# A nanobody against a Verrucomicrobiota cupin domain-containing protein

Our target was a cupin domain-containing protein from Verrucomicrobiota.

Target sequence: MNTLLSPTEPGHLSLLAPVATTTHGIVSRAVITTPALRLTLFHFAVGQELSEHTSKARAIVQILTGGCRFTVNGTAHELRAGDLLAMPPRAPHSVFATEAFSMLLTQITEPAATETAAPAATAAPSAR

Starting nanobody: EVQVVESGGGLVQPGGSLRLSCAASGFTSGGSIYRIGWYRQAPGNQHERVAIIWSDNAAYYPDSVKGRFTISRDNAKNTGYLQMNSLKSEDTAVYYCATRVKYGRGKSKLYWGQGTQVTVSS

Predicted complex (target, then binder):
Amino acid sequence: MNTLLSPTEPGHLSLLAPVATTTHGIVSRAVITTPALRLTLFHFAVGQELSEHTSKARAIVQILTGGCRFTVNGTAHELRAGDLLAMPPRAPHSVFATEAFSMLLTQITEPAATETAAPAATAAPSAR
Amino acid sequence: EVQVVESGGGLVQPGGSLRLSCAASGFTSGGSIYRIGWYRQAPGNQHERVAIIWSDNAAYYPDSVKGRFTISRDNAKNTGYLQMNSLKSEDTAVYYCATRVKYGRGKSKLYWGQGTQVTVSS
Repeated sequence: MNTLLSPTEPGHLSLLAPVATTTHGIVSRAVITTPALRLTLFHFAVGQELSEHTSKARAIVQILTGGCRFTVNGTAHELRAGDLLAMPPRAPHSVFATEAFSMLLTQITEPAATETAAPAATAAPSAR
Repeated sequence: EVQVVESGGGLVQPGGSLRLSCAASGFTSGGSIYRIGWYRQAPGNQHERVAIIWSDNAAYYPDSVKGRFTISRDNAKNTGYLQMNSLKSEDTAVYYCATRVKYGRGKSKLYWGQGTQVTVSS
């Protein structure tokens, strides 16, 4: 899998460098991928969306250009360039491009939290 | 199962107005309408989104209809409306309502109506 930065060597890139702006869809580029970390750069054409879903990873969204309506746990956030949104693991979320926009998605895989509903996976309760 | 039915289409002269309705029913498994959208398709073309309204009454319009079309909703009746003013011949299409129903955390489904014809002709 090719990423824009090496996970094992120092490197940099401009997140605002021109990428062919799509007029028709959503483009994603993997920036860094490691077992614990995924960094992905997205470009959305206006009107594009990702339907509501959940993810096990903790996620941070940073809006780089443009704006979107980002809904988390049923609460809508109207985000613009420079805004940051934090999402805990498993929070339902969706995004709709109210204008063409780009964002950086950081996903962090945390050690599994202790689940009280599944003692077969037994671990000490976590003080999270 | 949720059913979505559009009405209000018809023949109108350029510059005229029409009001479309989108009635949703059949909420036997619970759920509530999160979002109502209007889409249109002319022969040989892909679907074009023309309006969206969310449960907090925020609305989105593409440039092609902005200022001429207004979407609204009546949550008590589970019904959405599209007011179309200053109609042009290029607005001729079958108009479809799509209703996204939220059933719980992380679960939703999009339901489409059958469409209503709008014809703008001299």

Every structure and binding effect here was predicted by computer, and none was measured.

## CDR1 and the target's Glu49

Let's begin with a candidate that combined Y34R, R35D and D56P, numbered sequentially along the chain. The binder's Tyr34 grazed the target's Thr71 and Ser94, while Arg35 and Asp56 formed salt bridges to the target's Glu49 and Arg69. Together, the swaps were predicted to weaken binding, and no reliable pose emerged. Losing both bridges was a plausible cause, though no single swap could be blamed.

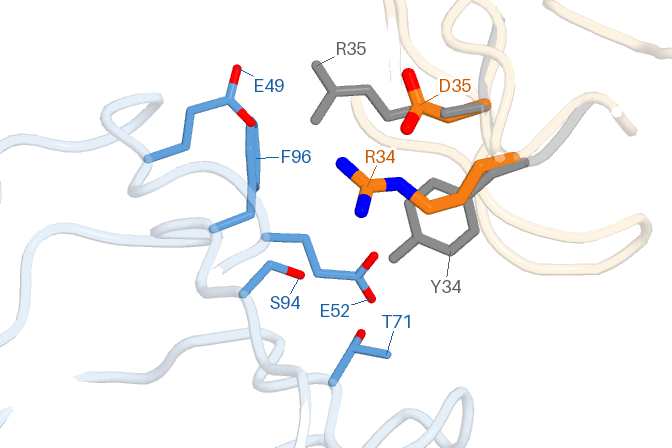
Y34R and R35D overlaid on the earlier pose near target Glu49, Thr71 and Ser94, with old side chains gray, new ones orange and target residues blue. In every panel, a dashed line is a polar contact in that particular model; the text counts only contacts that most of the models share.

What about R35K alone, at the arginine that paired with the target's Glu49? This was predicted to be neutral, so the starting design remained our baseline, the best so far. Lysine kept the salt bridge, suggesting that either positive side chain could serve.

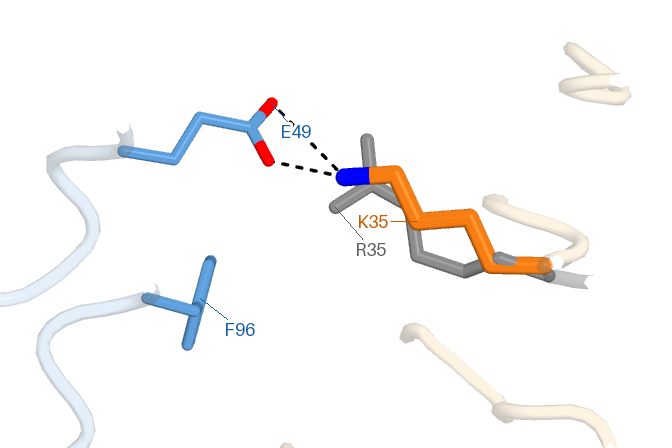
R35K beside target Glu49 and Phe96.

## CDR3 near the target's Pro92

Next came Y60R, G104A and R105F. The binder's Tyr60 lay against the target's Val46 and Phe96, Gly104 brushed target Glu52, and Arg105 rested on target Pro92. Predicted affinity was lower. The candidate could not be placed with confidence, but trading an aromatic ring for a charge on a hydrophobic patch may have contributed.

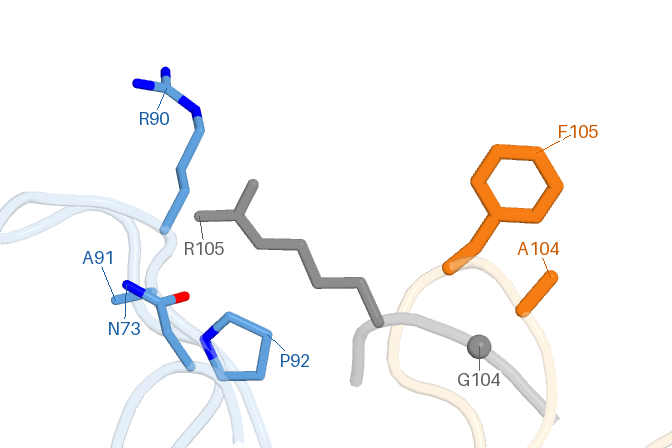
R105F and G104A overlaid on the earlier pose near target Ala91 and Pro92.

G106L replaced a glycine that only skimmed the target's Glu52, Thr54 and Pro92. The swap was predicted to be harmless, but brought no gain and was not kept. Leucine did nestle against Thr54 and Pro92, so added contact alone was evidently not enough.

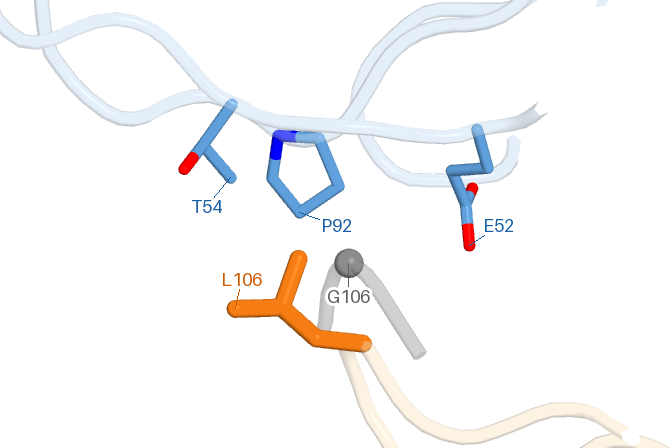
G106L with target Glu52, Thr54 and Pro92.

## CDR2 over the target's Arg69 and Phe96

Over in CDR2, D56W changed the aspartate that paired with the target's Arg69. It was predicted to diminish binding. There was no dependable pose to inspect, but a bulky, uncharged ring presumably could not make up for the salt bridge.

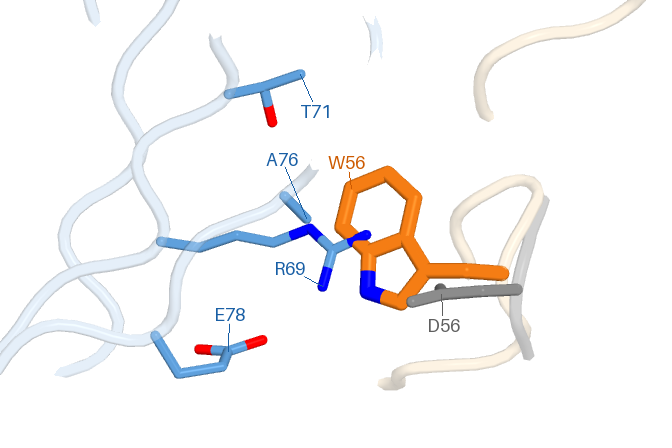
D56W overlaid on the earlier pose near target Arg69 and Glu78.

Nearby, I52Y replaced an isoleucine that leaned on the target's Phe96. This was predicted to be deleterious, and the binding geometry was uncertain. Tyrosine may have been too large or too polar for the space.

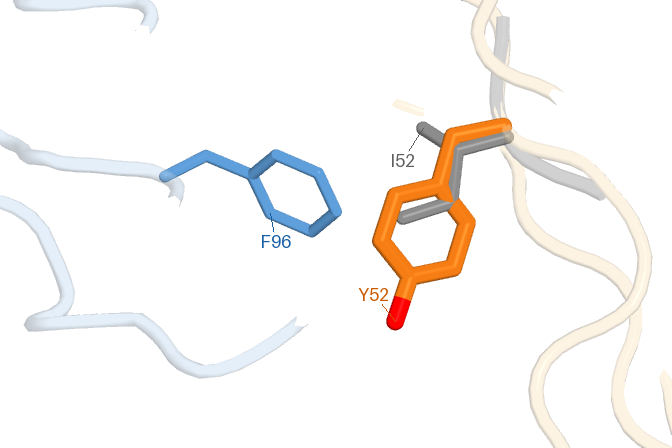
I52Y beside target Phe96.

With W54E, the residue in question was a tryptophan lying across the target's Arg69 and Phe96. Predicted affinity fell, with no convincing pose. You might have expected glutamate to pair with Arg69, but the broad aromatic surface probably mattered more.

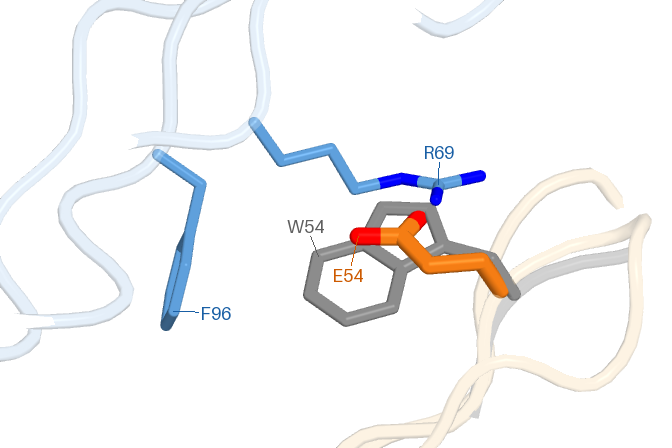
W54E overlaid on the earlier pose near target Arg69 and Phe96.

## CDR3 and the target's Glu52 loop

Back in CDR3, R105P exchanged the arginine resting on the target's Pro92. It was predicted to boost binding, and this candidate became the baseline. Proline touched that same residue, so the contact itself did not explain the gain. Its ring may have held the loop in a favorable shape.

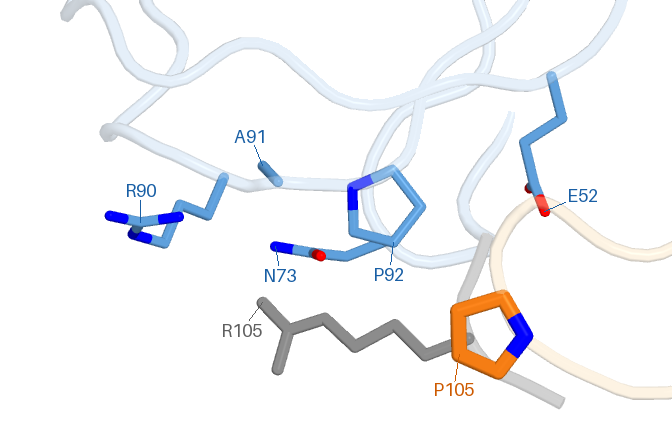
R105P with target Glu52, Ala91 and Pro92.

On that background came R35E, Y60R and G106A. The binder's Arg35 bridged to target Glu49, Tyr60 covered target Val46 and Phe96, and Gly106 now made a backbone hydrogen bond to target Glu52. The trio was predicted to weaken binding sharply and gave no trustworthy pose. Repulsion between the new glutamate and Glu49 was one possible contributor.

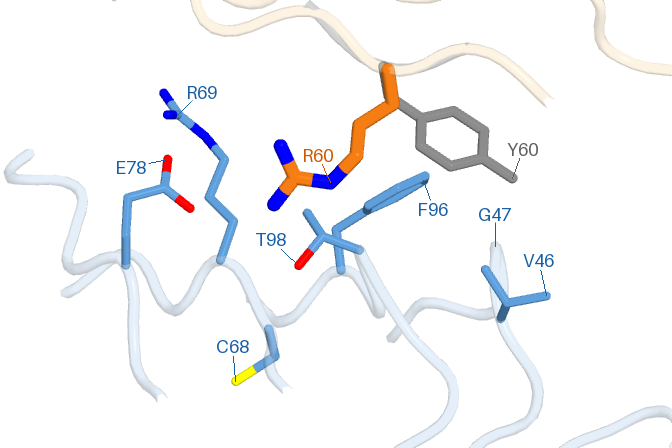
Y60R overlaid on the earlier pose near target Val46 and Phe96.

Another candidate combined A58V, K102R and G106L. The binder's Ala58 grazed the target's Arg69 and Glu78, while Lys102 and Gly106 held target Glu52 through a salt bridge and a backbone hydrogen bond, respectively. Predicted affinity was higher, and all three swaps entered the baseline.

Those contacts survived, and the binder's Leu106 also settled against the target's Glu52, His53 and Thr54. It was tempting to credit the leucine, but remember that G106L alone had been predicted to be neutral. The gain could have come from either companion swap, or from leucine acting with the binder's new Pro105.

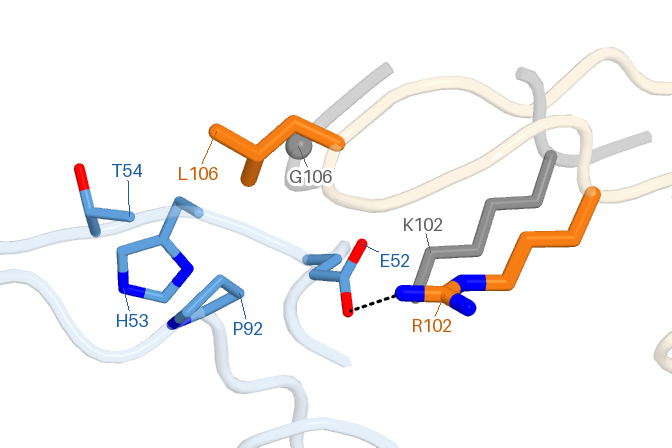
G106L and K102R with target Glu52, His53 and Thr54.

## CDR1 and CDR2 around the target's Phe96

Now consider W54F, S55D and Y60H. The binder's Trp54 touched the target's Arg69 and Phe96, Ser55 had no lasting contact, and Tyr60 sat on target Val46 and Phe96. The combination was predicted to be harmful.

The binder's Phe54 kept the tryptophan's partners, Asp55 brushed target Arg69, and His60 hydrogen-bonded to target Glu78 and rested on target Thr98. But the pose shifted. The binder's framework Arg49 lost its hold on the target's Gly47, Glu49 and Phe96, bonding instead to the Thr98 backbone. New contacts from binder Arg35 to target Phe96 and from binder Arg100 to target Glu49 apparently did not compensate.

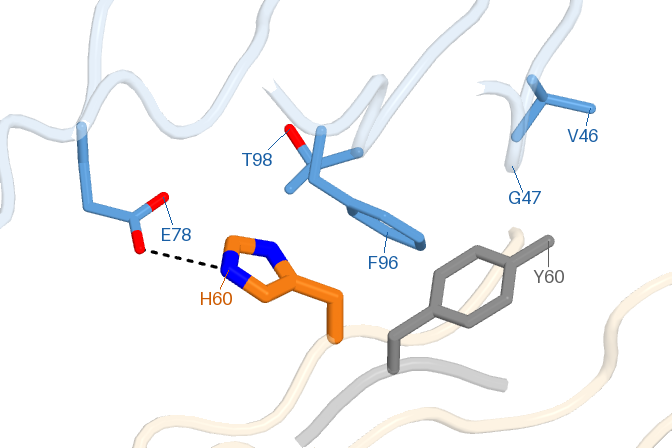
Y60H with target Glu78, Phe96 and Thr98.

R35H brought us back to the arginine paired with the target's Glu49. Predicted affinity was much lower, and no clear pose was found. Histidine is shorter and mostly uncharged at neutral pH, so it probably could not sustain the bridge.

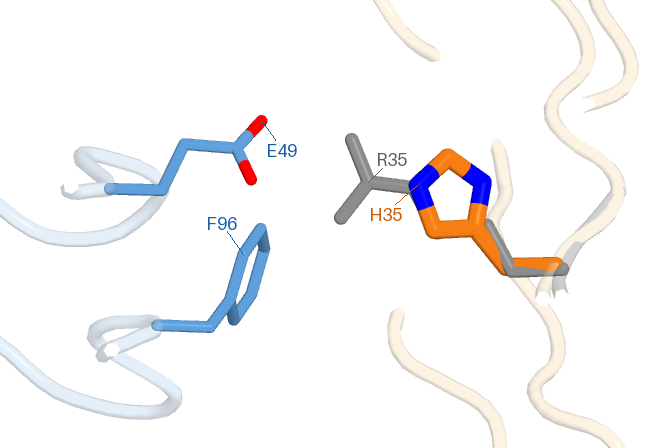
R35H overlaid on the earlier pose near target Glu49 and Phe96.

Then came I52V, Y60L and L106I. The binder's Ile52 and Tyr60 both met the target's Phe96, with Tyr60 also reaching target Val46. Binder Leu106 lay along target Glu52, His53 and Thr54, its backbone bonded to Glu52. The set was predicted to diminish binding greatly. Without a credible pose the cause stayed open, but all three replacements were hydrophobic, which suggested that size and shape mattered too.

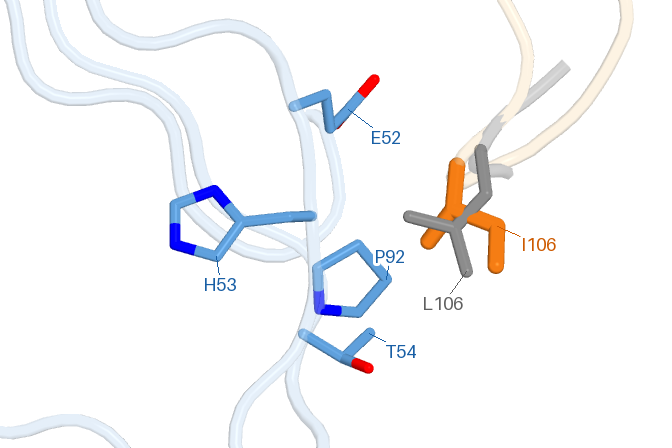
L106I with target Glu52, His53 and Thr54.

R35F put a phenyl ring in place of the arginine that bridged to the target's Glu49. This was predicted to be strongly deleterious, and the placement was unreliable. Of the replacements tried here, only lysine had been tolerated, pointing to a need for positive charge.

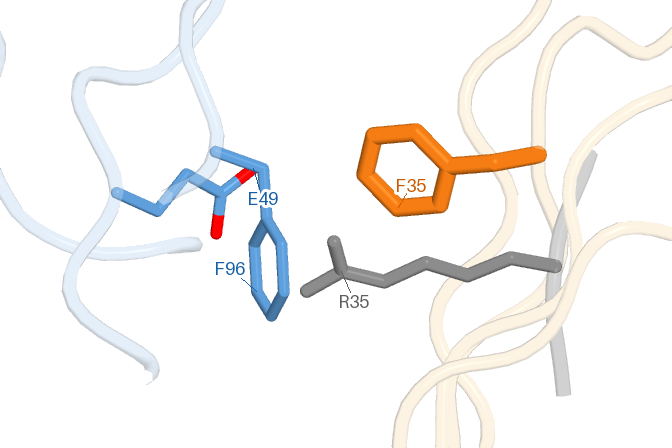
R35F overlaid on the earlier pose near target Glu49 and Phe96.

V58E changed a valine in light contact with the target's Arg69 and Glu78. It was predicted to weaken binding severely, leaving no well-defined pose. Repulsion from Glu78, or the cost of partly burying a charge, may have outweighed any attraction to Arg69.

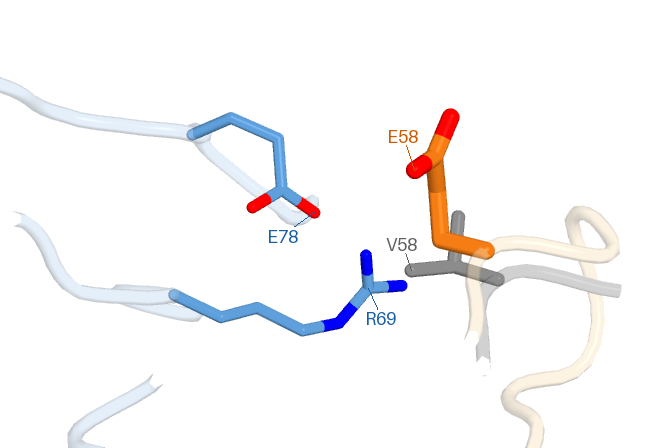
V58E with target Arg69 and Glu78.

Y60F removed the hydroxyl from the tyrosine lying on the target's Val46 and Phe96. The swap was predicted to strengthen binding and joined the baseline. Phenylalanine kept both partners and added the target's Gly47 and Thr98, perhaps because the ring could sit more snugly. That apparently outweighed a new close approach between two negative charges, binder Asp56 and target Glu78.

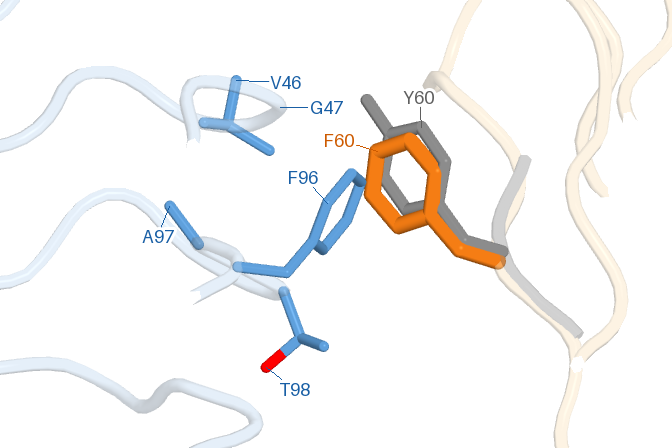
Y60F with target Val46, Gly47, Phe96 and Thr98.

## The whole interface

That candidate was the best overall. It carried A58V, Y60F, K102R, R105P and G106L, and its predicted affinity was far higher than the starting design's, although confidence in the modelled interface was only moderate.

Final nanobody: EVQVVESGGGLVQPGGSLRLSCAASGFTSGGSIYRIGWYRQAPGNQHERVAIIWSDNVAFYPDSVKGRFTISRDNAKNTGYLQMNSLKSEDTAVYYCATRVRYGPLKSKLYWGQGTQVTVSS

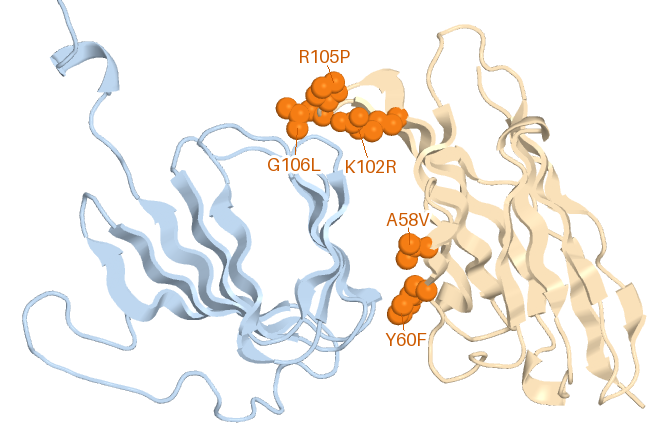
The final complex, with the target pale blue, the binder pale orange and side chains that differ from the start as orange spheres.

So what did this target want from a binder? The predictions favored hydrophobic cover for the target's Phe96, supplied by the binder's Ile52, Trp54 and Phe60. They also favored matched charges: arginine or lysine at binder position 35, alongside framework Arg49, for target Glu49; binder Asp56 for target Arg69; and a positive residue at binder position 102 for target Glu52. In CDR3 they preferred Pro105, with Leu106 lying along the target's loop, though leucine's own contribution remained unproven.

The predictions argued against losing the positive charge at binder position 35, putting bulky aromatics at 52 or 56, and placing glutamate at 54 or 58. At position 60 they favored phenylalanine over tyrosine, while arginine, histidine and leucine appeared there only in combinations predicted to be harmful.